A nanobody against 2-C-methyl-D-erythritol 2,4-cyclodiphosphate synthase

A surface made mostly of loops, rich in carboxylates and exposed backbone, poses a chemical problem: a binder must replace the hydrogen bonds that these groups make with water, with only scattered nonpolar patches to help. The site on bacterial 2-C-methyl-D-erythritol 2,4-cyclodiphosphate synthase was such a surface, and the binder was a 121-residue nanobody. All structures and outcomes here were predicted by computation, and none came from an experiment.

Target sequence: MKIRVGHGYDVHRWGSDKPLILGGVEIEHHQGLVAHSDGDVVLHAVTDAVLGALALGDIGQHFPDTDERYAGADSAELLSHAVSLCQEKEFKTGNIDVTIVAQAPKMAPHIDDMRSSIAQCLKTCIDNVNVKATTTEKLGFVGREEGIACHAVVLMESF

Starting nanobody: QGQLVESGGGLVQPGGSLRLSCADAGDVFVFHTMAWYRQAPGKERELVARIRSTGIARYADFVKGRFTISRDNAKSTLYLQMNSLKPEDTAMYYCARSYSNRETGRYSYYWGQGTRVTVSA

Co-folded model of the target and the binder:
């Protein structure tokens, strides 16, 4: 059995009229994130982690922001494509740990729905998916509510 | 021409049903949120329902369980099943595919031409 680790990090600026979508879940909020896709910073970080684990580059290499076909695309489908690439190399998800760094909105009510959405995309059980959130105590760009960030760490394992 | 083509509109009596379809000739349907909007004469275009690529749907409050949005990704086709139709449902119904302007980040839609639904005796 081969085991590979991947890490994803993504940041998006607040300030759009998009719905706020995080971890595949639409969350009530007064503004959305600025992005070429649906702005789901959580699924972007997860996608980068999955691609990184297999040395397949990053989300921008696979879904360039210059390609109009993906303008406004759902990040869940982008992630599903990345997972299919891993399956072609005979790797599957072991587990994933996700940290959302945001001052607002409150993430706690949505954590289980995010875990379920991510597990579905990764084709794994919910027990392999953790999602947690933290503020920065009003420090930095997250604390000033200029944007939100996400880290994802994934373990991929061979069949 | 790479556009969304709606069908299934028509004249129906109150309480009746219609099924709207929207064919997307492009090869990117599977990646996008799809929606139905409507516009009555003299009114602004308003959301009826939207459905994410995953199949998760949301409905405007006025729908109240009467309409069902669905998608067939293999056929690149969006549907709206409309039941218990009322005269106030009379409008032009538009299919929409999600779009984000790269330069502004504004969320928008590519729009179809629309199909007319008329609910009257």
């Amino acid at each position: 059995m081969k085991i590979r680790v991947g890490h994803g990090y993504d940041v998006h600026r607040w300030g759009s009229d998009k719905p706020l979508i995080l971890g595949g879940v639409e969350i009530e909020h007064h503004q959305g994130l600025v992005a070429h896709s649906d702005g789901d910073v959580v699924l972007h970080a997860v996608t980068d982690a999955v691609l990184g684990a297999l040395a397949l580059g990053d989300i921008g290499q696979h879904f360039p922001d210059t390609d109009e076909r993906y303008a406004g695309a759902d990040s869940a489908e982008l992630l599903s494509h990345a997972v299919s690439l891993c399956q072609e190399k005979e790797f599957k998800t072991g587990n994933i740990d996700v940290t959302i760094v945001a001052q607002a909105p409150k993430m706690a009510p949505h954590i289980d729905d995010m875990r379920s959405s991510i597990a579905q995309c990764l084709k794994t059980c919910i027990d392999n998916v953790n999602v947690k959130a933290t503020t920065t105590e009003k420090l930095g760009f997250v604390g000033r509510e200029e944007g939100i960030a996400c880290h994802a760490v994934v373990l991929m394992e061979s069949f | 021409q790479g556009q969304l083509v709606e069908s299934g509109g028509g004249l129906v009596q109150p309480g009746g049903s219609l099924r709207l379809s929207c064919a997307d000739a492009g090869d990117v349907f599977v990646f996008h949120t799809m929606a139905w909007y409507r516009q009555a004469p003299g009114k602004e275009r308003e959301l009826v329902a939207r459905i994410r690529s995953t199949g998760i749907a949301r409905y405007a409050d006025f729908v109240k369980g009467r309409f069902t949005i669905s998608r067939d990704n293999a056929k690149s086709t969006l549907y709206l099943q409309m039941n218990s139709l009322k005269p106030e449902d009379t409008a032009m119904y538009y299919c929409a595919r999600s779009y984000s302007n790269r330069e502004t980040g504004r969320y928008s839609y590519y729009w179809g031409q629309g199909t007319r639904v008329t609910v009257s005796a």

Residues are numbered sequentially along each chain, not by an antibody scheme. At the start, the nanobody's CDR1 loop lay along target residues R69 to E77, CDR2 faced the target's E26, D38 and D74, and CDR3 reached its K18, A35 and G72. Every change was made in the nanobody.

Trial 1. Changing S to H at position 53 in CDR2 and Y to K at position 110 in CDR3 reduced predicted binding. S53 had hydrogen-bonded to target D74 through both backbone and side chain, whereas Y110 had only grazed target E68. The variant could not be placed reliably on the target. Loss of the small hydroxyl side chain seemed the likelier cause, although neither change was tested alone. The starting design was kept.

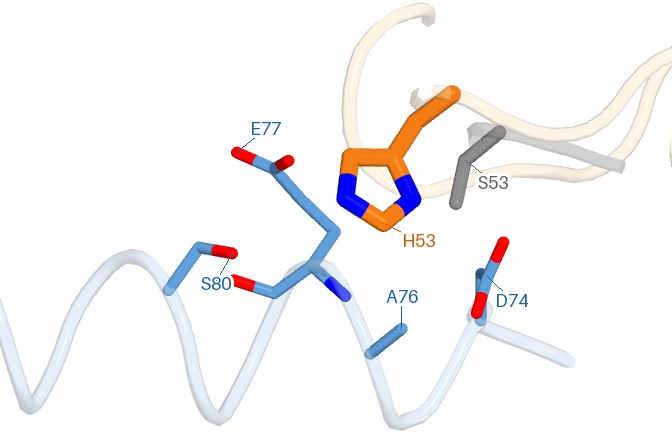
S to H at position 53 near target D74 and E77, with the old side chain gray, the new one orange and target residues blue. In every panel, a dashed line is a polar contact in that particular model; the text goes by what most predictions agree on, which may be fewer bonds.

Trial 2. With F to L at position 31 in CDR1 and Y to Q at position 99 in CDR3, the design ranked higher. Leucine preserved the packing against target Y70 and E77 and the backbone hydrogen bond with D74, so an aromatic ring was not needed there. Y99 had rested against target A71, which glutamine only brushed. Elsewhere, binder S53 gained a hydrogen bond to target E77 and binder R50 met target P19, while binder H32 and S100 lost bonds to the target backbone. Neither change could be credited separately, and both were carried forward.

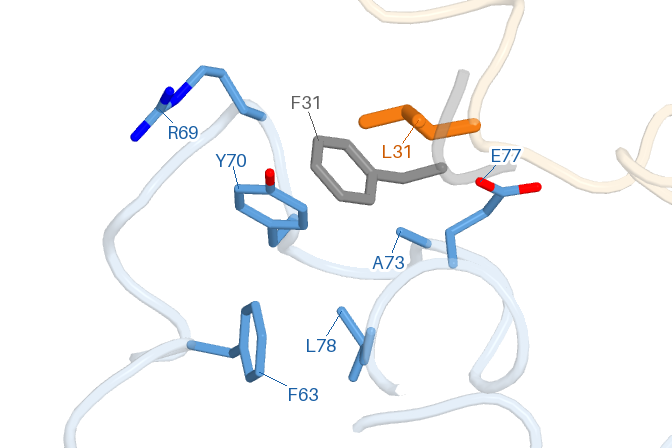
F to L at position 31, beside target Y70, A73 and E77.

Trial 3. Two CDR3 changes, G to I at position 105 and Y to N at position 107, brought a large predicted loss. The glycine backbone had hydrogen-bonded to target H36, and the tyrosine had lain against target K18, S37 and D38 while pairing backbones with A35. No dependable binding geometry emerged. Asparagine may have been too small to replace the ring, or branched isoleucine may have strained the loop.

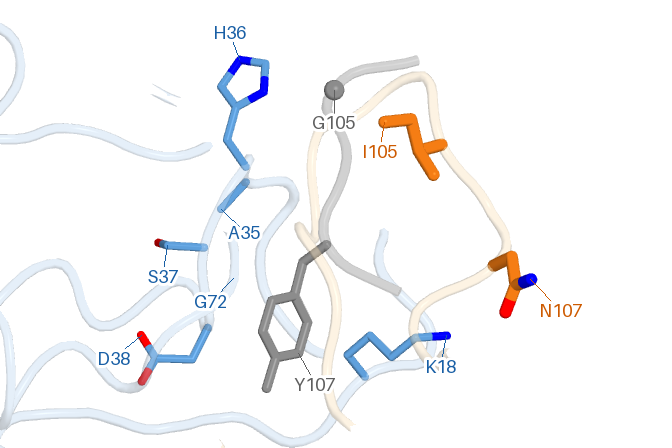
G to I at position 105 and Y to N at position 107, overlaid on the earlier pose near target K18, A35 and H36.

Trial 4. Predicted binding fell sharply after R to K at position 50 in CDR2 and S to F at position 98 in CDR3. R50 had contacted target P19 and formed a salt bridge with E26, while S98 had hydrogen-bonded to the backbone of target G72. The new contacts were uncertain, but lysine has a shorter reach than arginine, and phenylalanine brings bulk without a hydroxyl. Either could have been responsible.

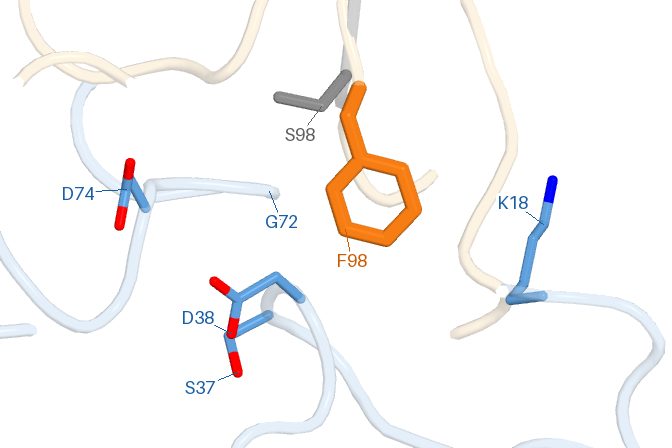
S to F at position 98, near target D38, G72 and D74.

Trial 5. The variant with R to V at position 52 in CDR2 and G to N at position 105 ranked far lower. R52 had leaned on target I21 and paired with the carboxylate of D38, a charge that valine cannot complement. That probably mattered, but the variant had no well-defined placement, and disruption of the bond between binder G105 and target H36 could not be excluded.

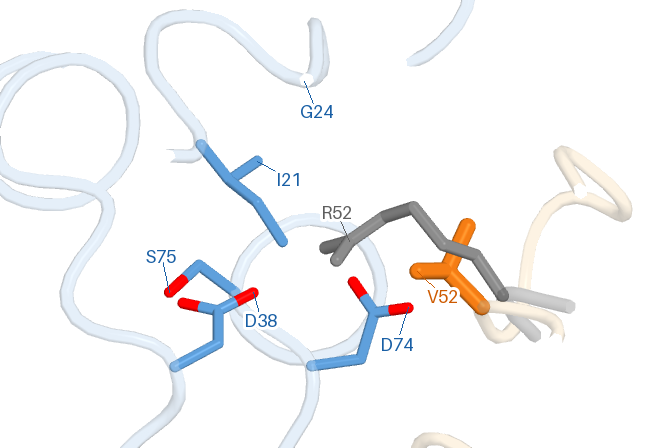
R to V at position 52, facing target I21, D38 and D74.

Trial 6. A large predicted loss followed S to A at position 53 and R to L at position 58, both in CDR2. Alanine kept the packing and the backbone bond to target D74 but lacked serine's side-chain bonds to D74 and E77. Leucine scarcely reached target E26, against which arginine had rested. Binder T33 also lost its backbone bond to target D74. New contacts from binder R52 and S100 apparently did not compensate for removing polar groups beside these acids.

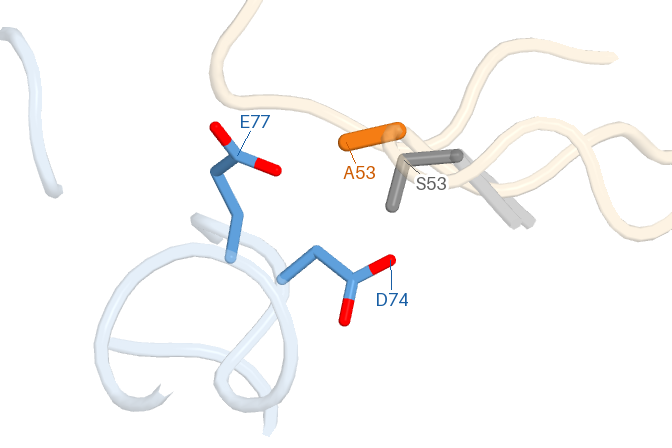
S to A at position 53, with target D74 and E77.

Trial 7. Changing V to R at position 30 in CDR1 and I to V at position 56 in CDR2 improved predicted binding. V30 had made no lasting contact, whereas arginine formed a salt bridge with E77 on a target helix. Position 56 had no persistent partner before or after. The added charge pair was the plausible explanation, though it was not isolated. Both changes entered the best design so far.

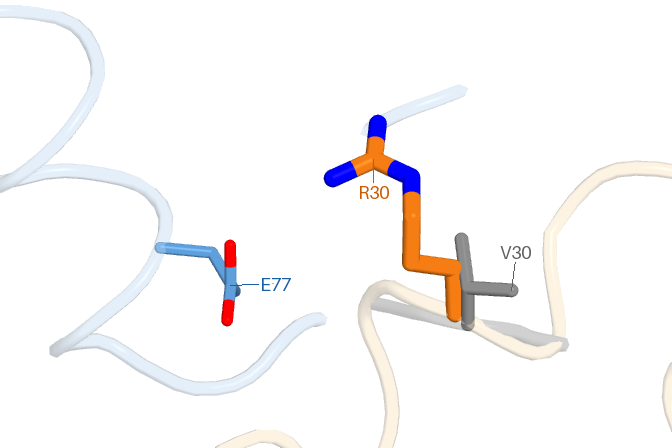
V to R at position 30, beside target E77.

Trial 8. Combining R to K at position 50 with S to Q at position 98 greatly reduced predicted binding. Lysine kept the positive charge yet lost the salt bridge to target E26 and most contact with P19. Glutamine, although polar, did not reproduce serine's bond to target G72, and binder H32 shifted its hydrogen bond from target G72 to R69. Side-chain length and shape thus seemed important, but as in trial 4, the two positions changed together.

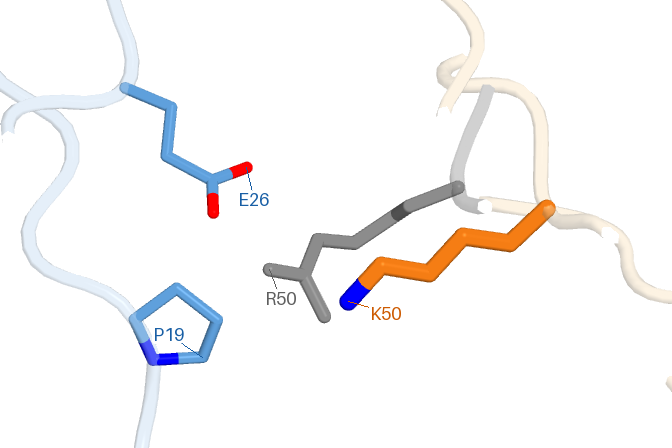
R to K at position 50, with target P19 and E26.

Trial 9. The pair H to G at position 32 in CDR1 and R to H at position 58 ranked far below the best design so far. H32 had covered target G72 and A73 and bonded to the G72 backbone, while R58 had bonded to the backbone of target E26. The variant's position was unresolved. Glycine presumably left a gap, and histidine may have lacked arginine's reach.

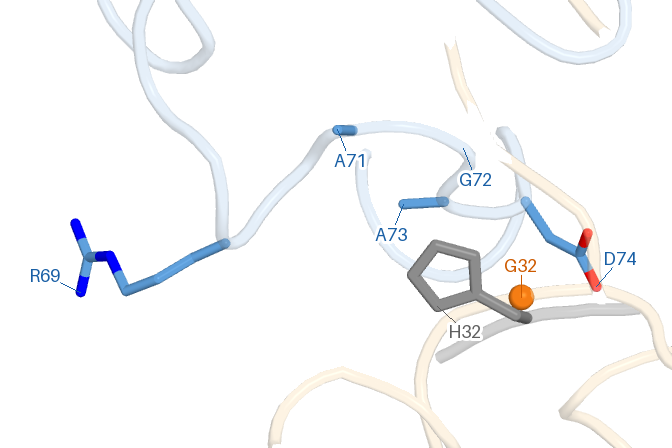
H to G at position 32, near target G72 and A73.

Trial 10. Changing V to H at position 28 in CDR1 and S to I at position 53 gave a large predicted loss. Position 28 only skimmed target E68 and R69 in either form. Isoleucine added packing against target A76 but gave up the side-chain bonds to D74 and E77, and binder T33 lost its bonds to target D74. As with alanine, nonpolar contact appeared a poor substitute for the hydroxyl.

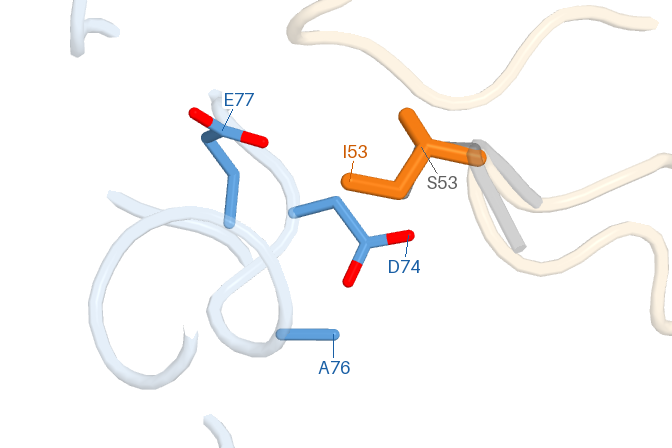
S to I at position 53, among target D74, A76 and E77.

Trial 11. The design ranked lower with G to N at position 105 and Y to F at position 107. Phenylalanine retained the tyrosine's packing and its backbone bond with target A35. Asparagine, replacing a glycine now only lightly in contact, met target H36 and hydrogen-bonded to D65. These contacts did not explain the loss.

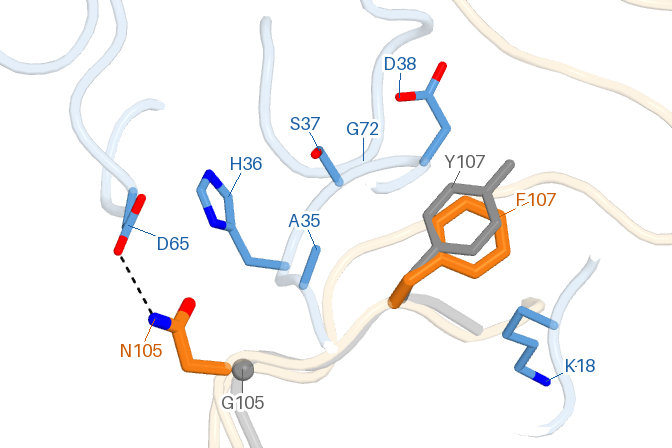
G to N at position 105 and Y to F at position 107, with target K18, A35, H36 and D65.

Trial 12. Predicted binding was much reduced by L to F at position 31 and Y to R at position 107. L31 had sat against target Y70 and E77, and Y107 against target K18, S37 and D38. No trustworthy complex was obtained. Because the starting design had accommodated F31, suspicion fell mainly on the arginine, which replaced a ring with a positive charge near target K18.

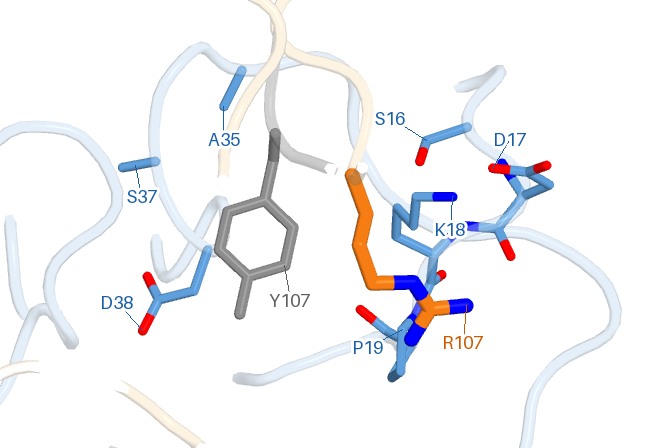
Y to R at position 107, overlaid on the earlier pose near target K18, S37 and D38.

Trial 13. Together, L to I at position 31 and S to E at position 108 in CDR3 produced a predicted gain. Isoleucine kept leucine's contacts and added target A73, suggesting that branching nearer the backbone fitted this patch. Glutamate, like serine, hardly met target K18, although attraction between their opposite charges may have contributed. Both changes were kept.

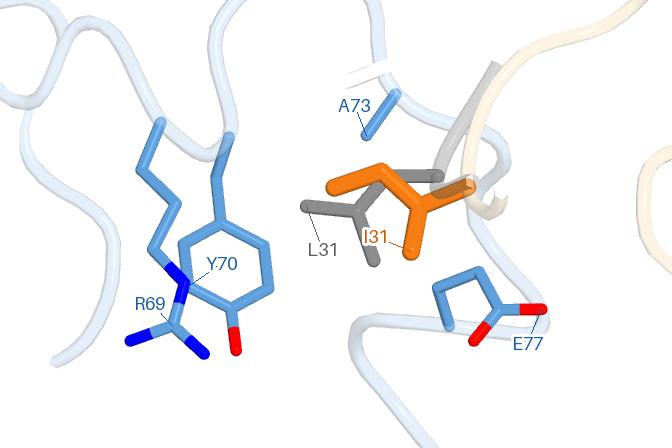
L to I at position 31, beside target Y70, A73 and E77.

Trial 14. After H to N at position 32 and Y to K at position 107, the design ranked far lower. Both rings had contacted target G72, with H32 also covering target A73 and Y107 covering target K18, S37 and D38. New contacts could not be assigned reliably. Loss of the flat packing surfaces, perhaps with repulsion from target K18, was consistent with earlier trials.

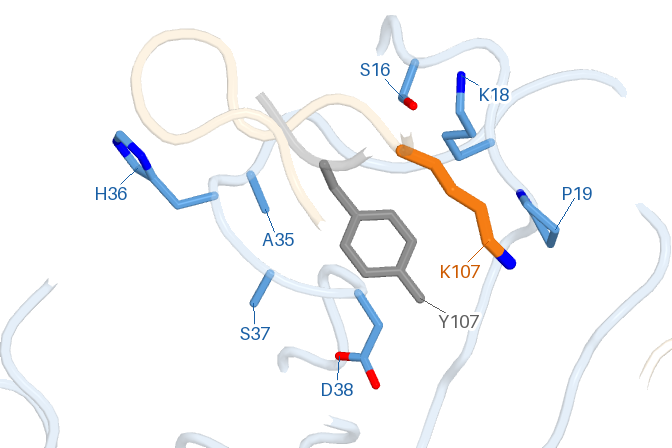
Y to K at position 107, overlaid on the earlier pose near target K18, A35 and D38.

Trial 15. Changing R to K at position 52 and S to K at position 53 strongly reduced predicted binding. R52 had formed salt bridges with target D38 and D74, and S53 had hydrogen-bonded to target D74 and E77. No clear binding arrangement was found. Positive charge alone seemed insufficient, perhaps because lysine matched neither arginine's broad guanidinium group nor serine's compact fit.

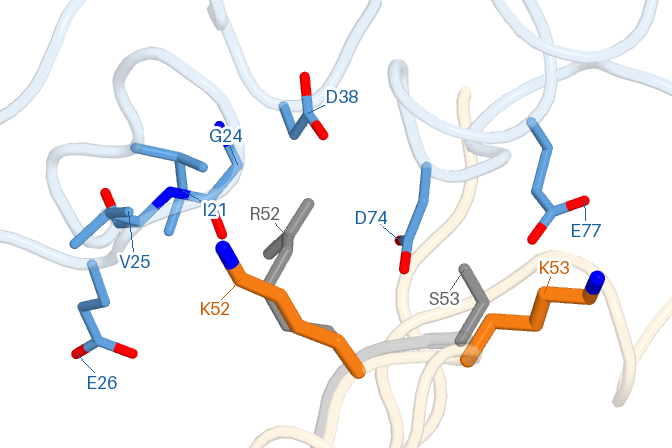
R to K at position 52 and S to K at position 53, overlaid on the earlier pose near target D38, D74 and E77.

The best design overall came from trial 13 and carried R30, I31, V56, Q99 and E108 as its new residues. It ranked far higher than the start and had a well-defined predicted interface.

Final nanobody: QGQLVESGGGLVQPGGSLRLSCADAGDVFRIHTMAWYRQAPGKERELVARIRSTGVARYADFVKGRFTISRDNAKSTLYLQMNSLKPEDTAMYYCARSQSNRETGRYEYYWGQGTRVTVSA

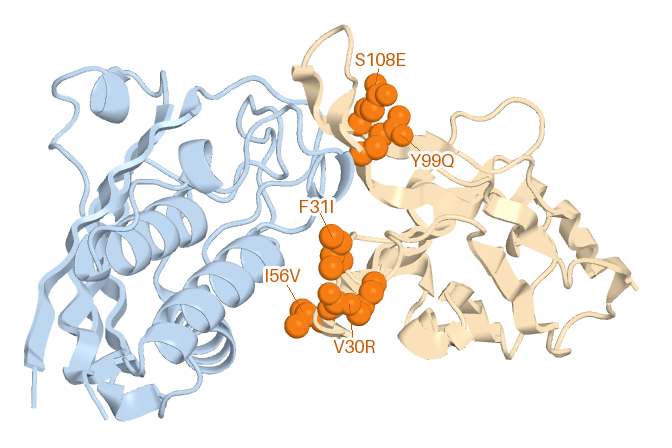
The final complex, with the target pale blue, the nanobody pale orange and side chains that differ from the start as orange spheres.

The predictions favored a binder that met the target's acids with precisely shaped polar groups. Arginines at positions 50 and 58 paired with target E26, arginine 52 with target D38 and D74, and arginine 30 with target E77. Small hydroxyl side chains made the closer contacts: binder T33 and S53 with target D74, and binder S98 with the target backbone at G72. For packing, the favored residues were an aliphatic isoleucine at 31, histidine at 32 and tyrosine at 107, with glycine retained at 105. Although paired changes left individual effects uncertain, the predictions argued against lysine in place of arginine at 50 or 52, bulky or nonpolar residues at 53 or 98, and removal of the rings at 32 or 107.